# Mutations in an antibody Fv directed at a YlxR domain-containing protein

Target, a YlxR domain-containing protein: MIDCNPTIVRFCVACRQLINRCRLLRVTRDYEYGIVIEKGVGRSAYICSHHVCIIEAYHKKRLQRALHCQVADTTYAALEQRLQCNGCRR

Starting Fv (each chain numbered sequentially, with H: marking heavy-chain and L: light-chain residues): VH: EVQLVESGGGLVQPGGSLRLSCAASGFDSSPLDMHWVRQAPGKGLEWVASIFSGLGFYSYADSVKGRFTISADTSKNTAYLQMNSLRAEDTAVYYCARASDDGDPFGLDYWGQGTLVTVSS VL: DIQMTQSPSSLSASVGDRVTITCRASQSISYLLAWYQQKPGKAPKLLIYSASNLHSGVPSRFSGSRSGTDFTLTISSLQPEDFATYYCQQNDRESLFAATFGQGTKVEIK

Co-folded model of the target and the binder:
């Protein structure tokens, strides 16, 4: 479910700028399911949907800091995978 | 001491193949991130390919897409560049390079000394 | 596509001169630009990262700055060991990952 309101901006944890929500991926620390992407309820962090921001966040552990918890390498790999599968459902 | 050592260069005919290796030593344990940068004789630096093994991400310059494949063996701390369908314009010194683990991920502060690839009839 | 235009392609200067080298991006880019020095027969050496941060062990006569899409490397007082070719390199966060280098600036000592 994509809700792209062009007036909504959020802080990207990697580039540290306010970015249109439509250009961001949301990562949430969900109480029941742990760290989830583009879903869940709880403390959230946002990151630009492009390779440079994901690489920087991974290198600098930006999601760990923003979510105040451990974030597995597989979470960062899943963010990267979403970029490679633009419009794909695998 | 931190070191990157390239190997596998040599003389090859057009259309041929060559596999370069970049062995890394002296780094703390982490996913292997590595870049290949080449320099044709008398010319500037040209990025070729990058791998970020922890992310499962790799990318190539347009000039080599479909012909070159970057890979890594994290257990050997070694990155590879498989070069197929080689052309004369691929003639260059090939460097591997990477950023330090605790620095900027895009500032390449470790470089090998390079391995020469010559593509000639 | 991000294009990097580096200027000048070469320059000659005397020991003690102030030298300025510029890279201009064809589009707006972030601070993710690095400067490298390369001497003949050697691998490149990182000087500046993130546009303005001096890499460890690099003399303080080297500095980097940014104004919009223009990035500048300055050598405040050229030394004999600064004879080399200089390259800028960037990764843009708005496009596909690519580590684009400028074409280089050769600094020759008179």
């Amino acid at each position: 479910m994509i809700d792209c309101n062009p007036t909504i901006v959020r802080f990207c944890v990697a580039c540290r700028q306010l970015i249109n929500r439509c250009r961001l991926l949301r990562v949430t620390r969900d109480y029941e399911y742990g760290i989830v992407i583009e879903k869940g309820v709880g403390r959230s962090a946002y990151i630009c949907s492009h390779h440079v921001c994901i690489i920087e966040a991974y290198h600098k552990k930006r999601l760990q800091r923003a979510l105040h918890c451990q974030v597995a390498d597989t979470t960062y790999a899943a963010l990267e995978q979403r970029l490679q599968c633009n419009g794909c459902r695998r | 001491e931190v070191q990157l050592v390239e190997s596998g260069g040599g003389l090859v005919q057009p259309g041929g193949s060559l596999r370069l290796s970049c062995a890394a030593s002296g780094f703390d344990s982490s996913p292997l991130d590595m870049h290949w940068v080449r320099q044709a004789p008398g010319k500037g630096l040209e990025w070729v390919a990058s791998i970020f093994s922890g992310l499962g991400f790799y990318s190539y310059a347009d000039s080599v897409k479909g012909r070159f494949t970057i890979s890594a063996d994290t257990s050997k701390n070694t990155a590879y560049l498989q070069m197929n369908s080689l052309r004369a314009e691929d003639t260059a010194v090939y460097y591997c390079a990477r950023a330090s683990d605790d620095g900027d991920p895009f500032g390449l502060d470790y470089w090998g000394q390079g391995t020469l690839v010559t593509v000639s009839s | 596509d991000i294009q990097m235009t580096q200027s000048p392609s070469s320059l000659s200067a005397s020991v003690g001169d102030r030298v300025t080298i510029t890279c201009r991006a064809s589009q707006s880019i972030s601070y993710l630009l690095a400067w490298y020095q390369q001497k003949p027969g050697k691998a490149p050496k990182l000087l500046i990262y993130s546009a303005s941060n001096l890499h460890s062990g690099v003399p303080s006569r080297f500095s980097g700055s940014r104004s919009g899409t223009d990035f500048t490397l300055t050598i405040s007082s050229l030394q004999p060991e600064d004879f080399a070719t200089y390259y800028c390199q960037q990764n843009d966060r708005e496009s596909l990952f690519a580590a684009t280098f400028g074409q280089g600036t050769k600094v020759e000592i008179k």

All structures and binding outcomes described here are computational predictions, and none comes from an assay.

## Mutant 1: F to Y at position H:106, L to S at position L:96

By the model, this mutant is far less likely to bind than the starting Fv, which remains the reference. H:F106 in CDR-H3 rests against target V52 and I55, while L:L96 only grazes target H51. The mutant cannot be placed reliably on the target. Tyrosine may push a hydroxyl into a nonpolar contact, but its effect cannot be separated from that of the serine.

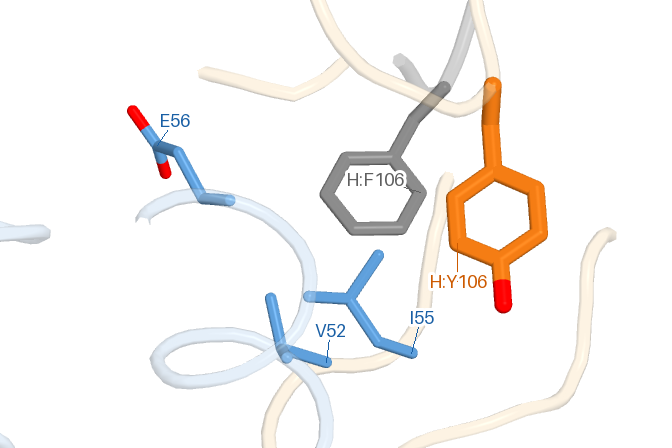
F to Y at position H:106 beside target V52, I55 and E56, with the old side chain gray, the new one orange and target residues blue. Dashes in these pictures mark polar contacts in a single prediction; the text goes by what most predictions agree on, which may be fewer bonds.

## Mutant 2: F to L at position H:52, G to L at position H:54

Predicted binding becomes far less likely, and the reference is kept. In CDR-H2, H:F52 lies against target I55, and H:G54 skims target Y58, D73 and A77. No dependable complex emerges for the mutant. A leucine at H:52 may cover I55 less well than the ring, or the added bulk at H:54 may displace the loop.

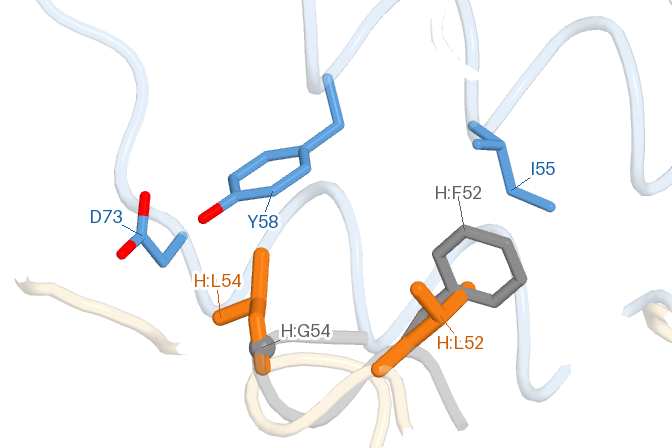
F to L at position H:52 and G to L at position H:54, with target I55, Y58 and D73.

## Mutant 3: R to F at position L:93, F to N at position L:97

The model finds this mutant far less likely to bind, so it is dropped. In the reference CDR-L3, L:R93 contacts target C15 and H50, with a backbone hydrogen bond to the latter, and L:F97 covers target H51 and I55. The new contacts are uncertain. A small, polar asparagine is plausibly a poor cover for isoleucine, though losing the arginine could also matter.

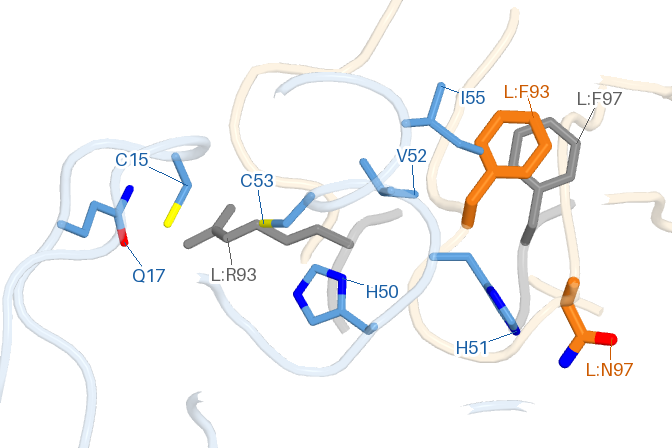
R to F at position L:93 and F to N at position L:97, overlaid on the reference pose near target C15, H50, H51 and I55.

## Mutant 4: P to H at position H:31, L to Y at position H:55, F to N at position L:97

This combination is far less likely to bind, by the model, and is discarded. H:P31 sits against target Y58, and H:L55 nestles among target I55, Y58 and Y76. With L:F97 also replaced, larger or more polar residues enter several hydrophobic contacts at once. No trustworthy pose is available to show which matters most.

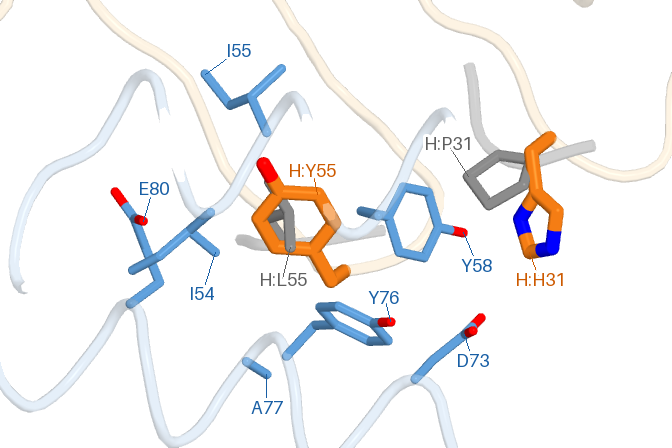
L to Y at position H:55 and P to H at position H:31, with target I55, Y58 and Y76.

## Mutant 5: F to H at position H:106, E to I at position L:94

Binding is computed to be far less likely, and the reference stands. L:E94 only brushes target H50, whereas H:F106 covers target V52 and I55. The mutant's placement is unresolved. As in mutant 1, a more polar ring replaces H:F106, suggesting that this patch prefers a nonpolar partner, although neither mutant isolates the position.

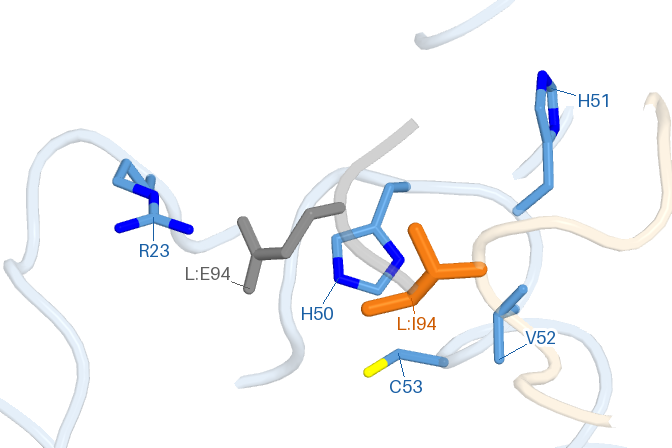
E to I at position L:94, overlaid on the reference pose near target R23, H50 and H51.

## Mutant 6: D to T at position H:28, A to V at position L:51, A to L at position L:99

This mutant is more likely to bind, by the model, and becomes the reference with all three mutations. None of these positions touches the target consistently, before or after, so contacts do not explain the gain. Removing a negative charge or supporting the loops with larger side chains could act indirectly.

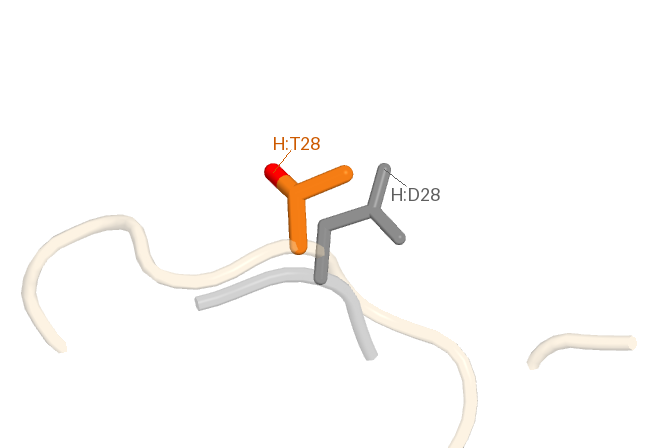
D to T at position H:28, with no target residue close enough to draw.

## Mutant 7: F to L at position H:57, D to E at position H:104

The model rates this pair less likely to bind than the new reference, and neither mutation is kept. H:F57 spans target H51, I55 and E80, but leucine no longer reaches H51. H:D104 grazes target H59, whereas the longer glutamate forms a salt bridge with target K60 and approaches the like-charged E56. Repulsion there may offset the attraction.

Elsewhere, H:F106 loses target V52, and L:E94 loses a salt bridge to target R23. New contacts of H:P105, L:R93 and L:L96 with target I55, H50 and H51, respectively, apparently do not compensate.

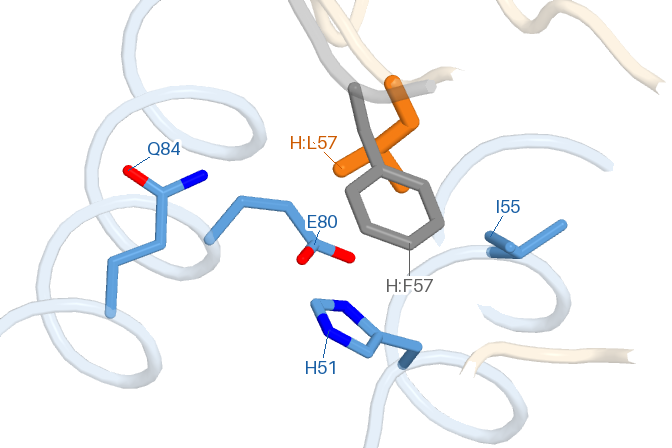
F to L at position H:57, with target H51, I55, E80 and Q84.

## Mutant 8: G to V at position H:54, G to R at position H:56

Predicted binding becomes more likely, and this mutant takes over as the reference. The glycines make only glancing contact, H:G54 with target Y58, D73 and A77, and H:G56 with target Q84. Now H:V54 presses against Y58 and D73, and H:R56 makes a backbone hydrogen bond with Q84. Between them, H:L55 gains target E80, although the salt bridge from L:E94 to target R23 disappears.

Replacing flexible glycines may both stiffen CDR-H2 and fill space against the target helices. Neither mutation can be credited alone, but H:54 evidently has room for a side chain.

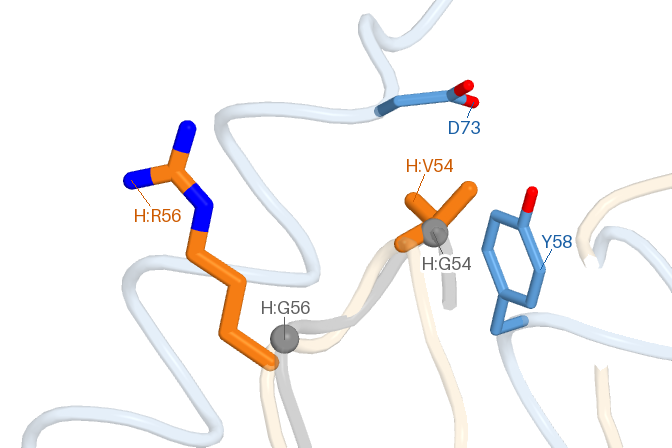
G to V at position H:54 and G to R at position H:56, with target Y58 and D73.

## Mutant 9: A to P at position H:99, S to E at position L:95

By the model, this mutant is about as likely to bind as the reference, which is retained. Neither alanine nor proline at H:99 engages the target steadily. Glutamate at L:95 gives up the serine's faint contact with target H51, which probably contributes little.

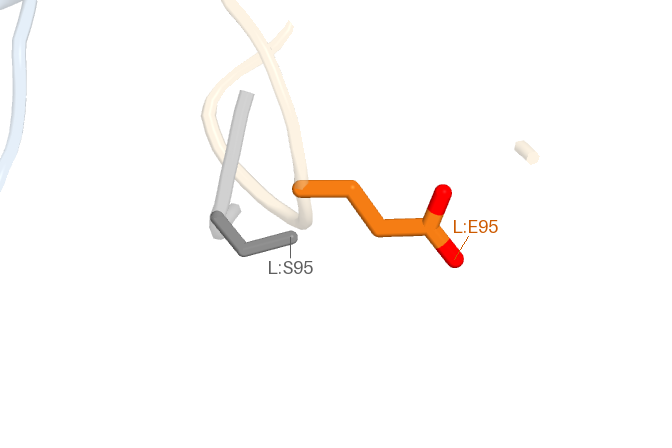
S to E at position L:95, with no target residue within drawing range.

## Mutant 10: L to I at position H:32, A to P at position H:99, D to S at position H:104

The computed likelihood of binding is essentially unchanged, and the mutations are not adopted. H:32 and H:99 remain without steady target contact, and H:S104 brushes target H59 just as aspartate does. A contact gained between L:L32 and target V52 brings no evident benefit. The charge at H:104 appears dispensable.

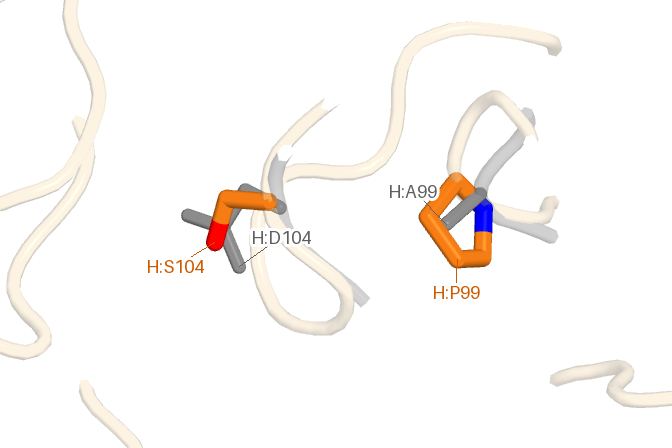
D to S at position H:104 and A to P at position H:99, with no target residue near enough to show.

## Mutant 11: L to K at position L:96, A to L at position L:98

This pair leaves predicted binding about as likely as before, so the reference stays. L:96 has no lasting target contact as either residue, while leucine at L:98 just reaches target V52 and I55. L:Y31 gains packing against target C15 and E56 and a hydrogen bond to E56, but L:F97 loses I55. These shifts may roughly cancel.

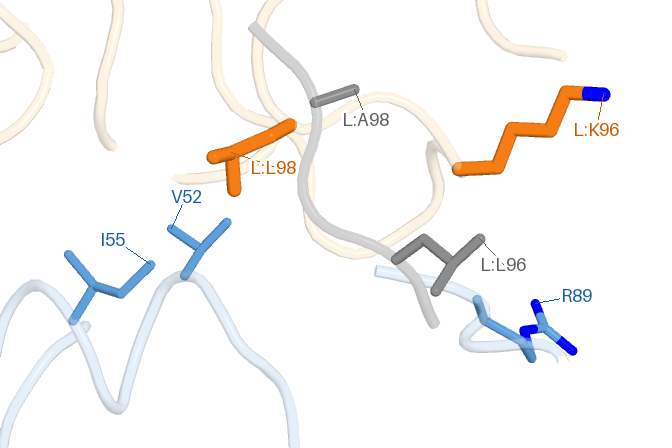
L to K at position L:96 and A to L at position L:98 near target V52, I55 and R89, with the reference overlaid on the mutant's pose.

## Mutant 12: D to S at position H:104, E to G at position L:94

The model judges this mutant about equally likely to bind, and it is not carried forward. Serine again preserves the light touch of H:104 on target H59. L:E94 has no steady contact in the reference, while glycine allows a backbone hydrogen bond with target H50. Greater loop flexibility may offset that bond.

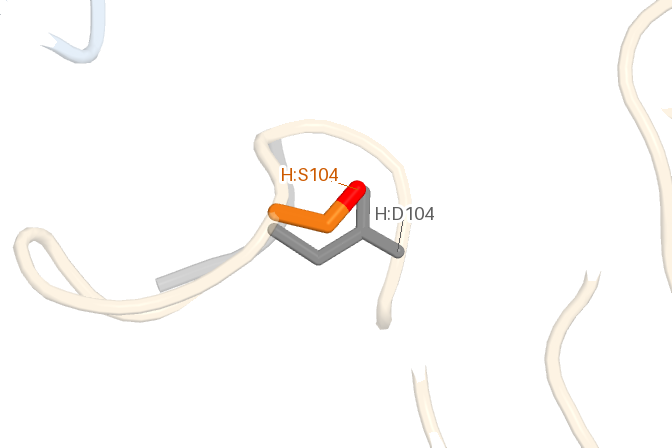
D to S at position H:104, with no target residue close enough to appear.

## Mutant 13: N to Y at position L:91, R to L at position L:93, E to L at position L:94

This mutant is less likely to bind, by the model, and is set aside. L:R93 no longer holds a steady contact in the current reference, and leucine there settles against target H50 and V52. L:91 grazes V52 before and after, and L:94 stays disengaged. The contacts do not account for the decline, though replacing three polar residues may reshape CDR-L3.

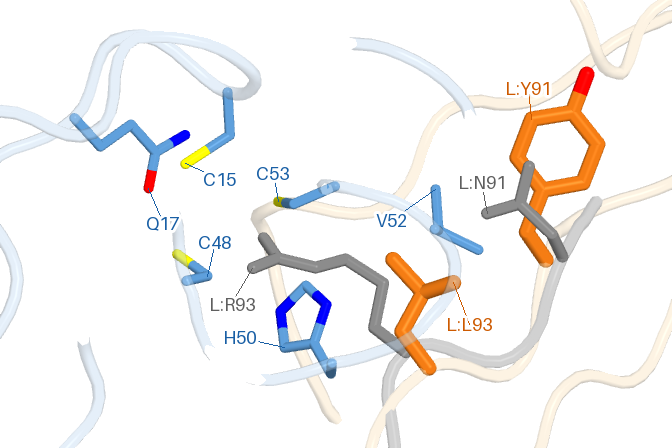
R to L at position L:93 and N to Y at position L:91, with target C15, H50 and V52.

## Mutant 14: P to L at position H:105, S to I at position L:95

Modelled binding is less likely, leaving the reference in place. H:P105 fits against target I55, E56 and H59, and leucine trades I55 for K60. Isoleucine at L:95 skims target H50 as well as H51, and H:D33 gains a hydrogen bond to H59. Losing the I55 contact, or proline's restraint on the CDR-H3 backbone, may outweigh these additions.

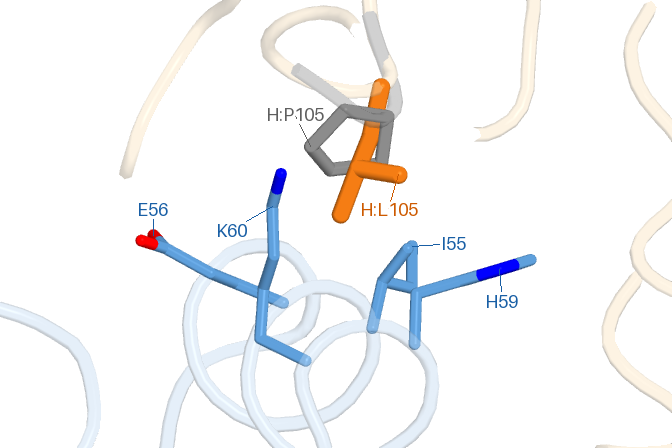
P to L at position H:105, with target I55, E56, H59 and K60.

## Mutant 15: F to L at position H:52, P to N at position H:105, N to L at position L:91

The model makes this mutant far less likely to bind, and it is rejected. H:F52 and H:P105 both bear on target I55 in the reference, while L:N91 is marginal at target V52. No reliable binding geometry is found. Together with mutants 2 and 14, the result suggests that the aromatic ring and the proline help enclose I55.

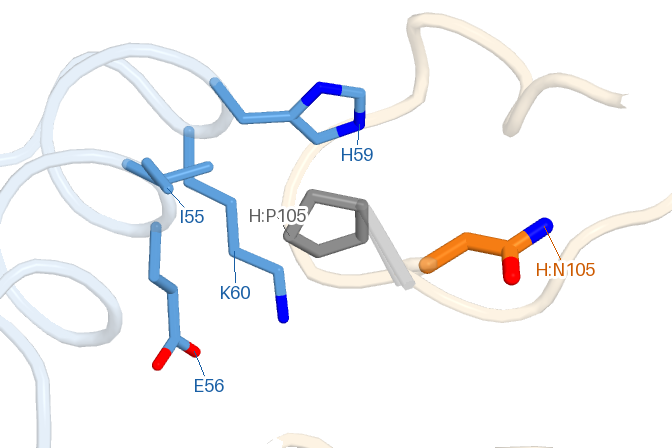
P to N at position H:105, overlaid on the reference pose beside target I55, E56, H59 and K60.

## Mutant 16: F to Y at position H:52, L to R at position H:55

Predicted binding is far less likely, and the reference is unchanged. H:F52 meets target I55, and H:L55 lies among target I55, Y58, Y76 and E80. The mutant's contacts cannot be assigned with confidence. Arginine could in principle pair with E80, but a charge and an added hydroxyl probably fit poorly in this largely hydrophobic site.

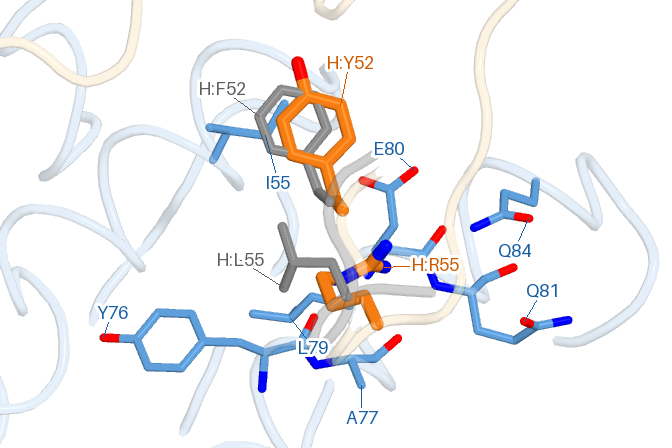
L to R at position H:55 and F to Y at position H:52, overlaid on the reference pose near target I55, Y76 and E80.

## Mutant 17: L to P at position H:55, S to A at position L:95, L to D at position L:96

This mutant is far less likely to bind, by the model, and is not retained. Proline at H:55 keeps target I55 and E80 and adds I54, but loses Y58 and Y76. H:F57 and L:F97 also lose I55.

L:95 exchanges a faint contact with target H51 for a backbone hydrogen bond to H50, L:D96 just reaches target R90, and L:Y31 engages target C15 and E56. These peripheral gains seem unable to replace the central hydrophobic packing.

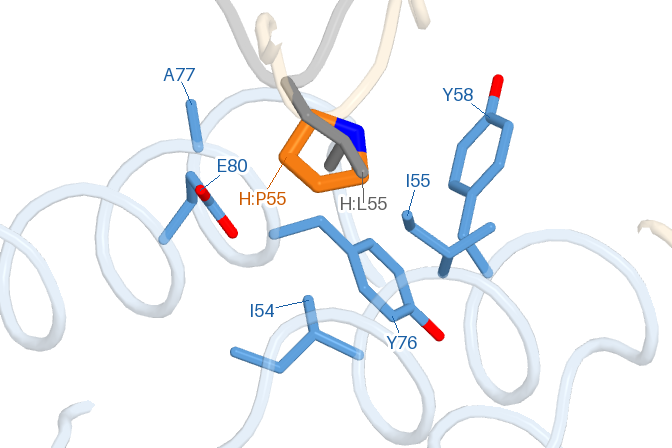
L to P at position H:55, with target I54, I55, Y58, Y76 and E80.

## Final design and what the predictions favor

Mutant 8 is the best design overall and is more likely to bind than the starting Fv, by the model, with a moderately confident predicted interface. It carries H:T28, H:V54, H:R56, L:V51 and L:L99.

Final sequence: VH: EVQLVESGGGLVQPGGSLRLSCAASGFTSSPLDMHWVRQAPGKGLEWVASIFSVLRFYSYADSVKGRFTISADTSKNTAYLQMNSLRAEDTAVYYCARASDDGDPFGLDYWGQGTLVTVSS VL: DIQMTQSPSSLSASVGDRVTITCRASQSISYLLAWYQQKPGKAPKLLIYSVSNLHSGVPSRFSGSRSGTDFTLTISSLQPEDFATYYCQQNDRESLFALTFGQGTKVEIK

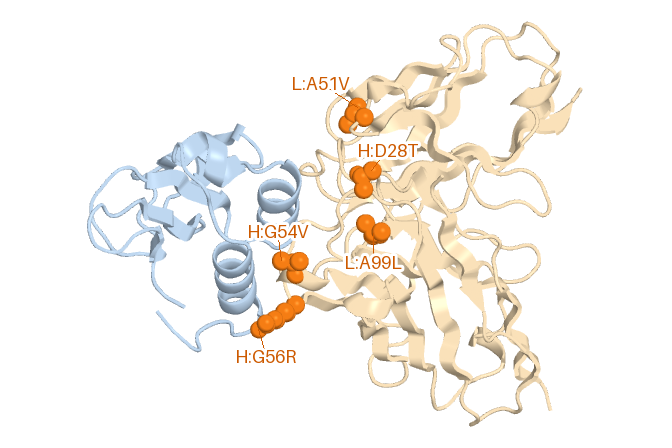
The whole final complex, with the target pale blue, the Fv pale orange and side chains that differ from the start as orange spheres.

The predictions favor a nonpolar enclosure around target I55 and its neighbors H51, V52 and Y58. It is built from phenylalanines at H:52, H:57, H:106 and L:97, leucine at H:55 and proline at H:105. H:P31 adds packing against Y58, and H:D101 and H:G103 make backbone hydrogen bonds with target H59. Valine at H:54 together with arginine at H:56 is favored over the glycines, extending contact along target D73, E80 and Q84. H:T28, L:V51 and L:L99 help as a group without steady contacts.

The predictions disfavor polar, charged or smaller replacements within the enclosure, although each was tested alongside other mutations. H:32, H:99, H:104, L:94 to L:96 and L:98 tolerate some substitutions without gain. A new salt bridge or hydrogen bond at the rim is not expected to repay lost packing at the center.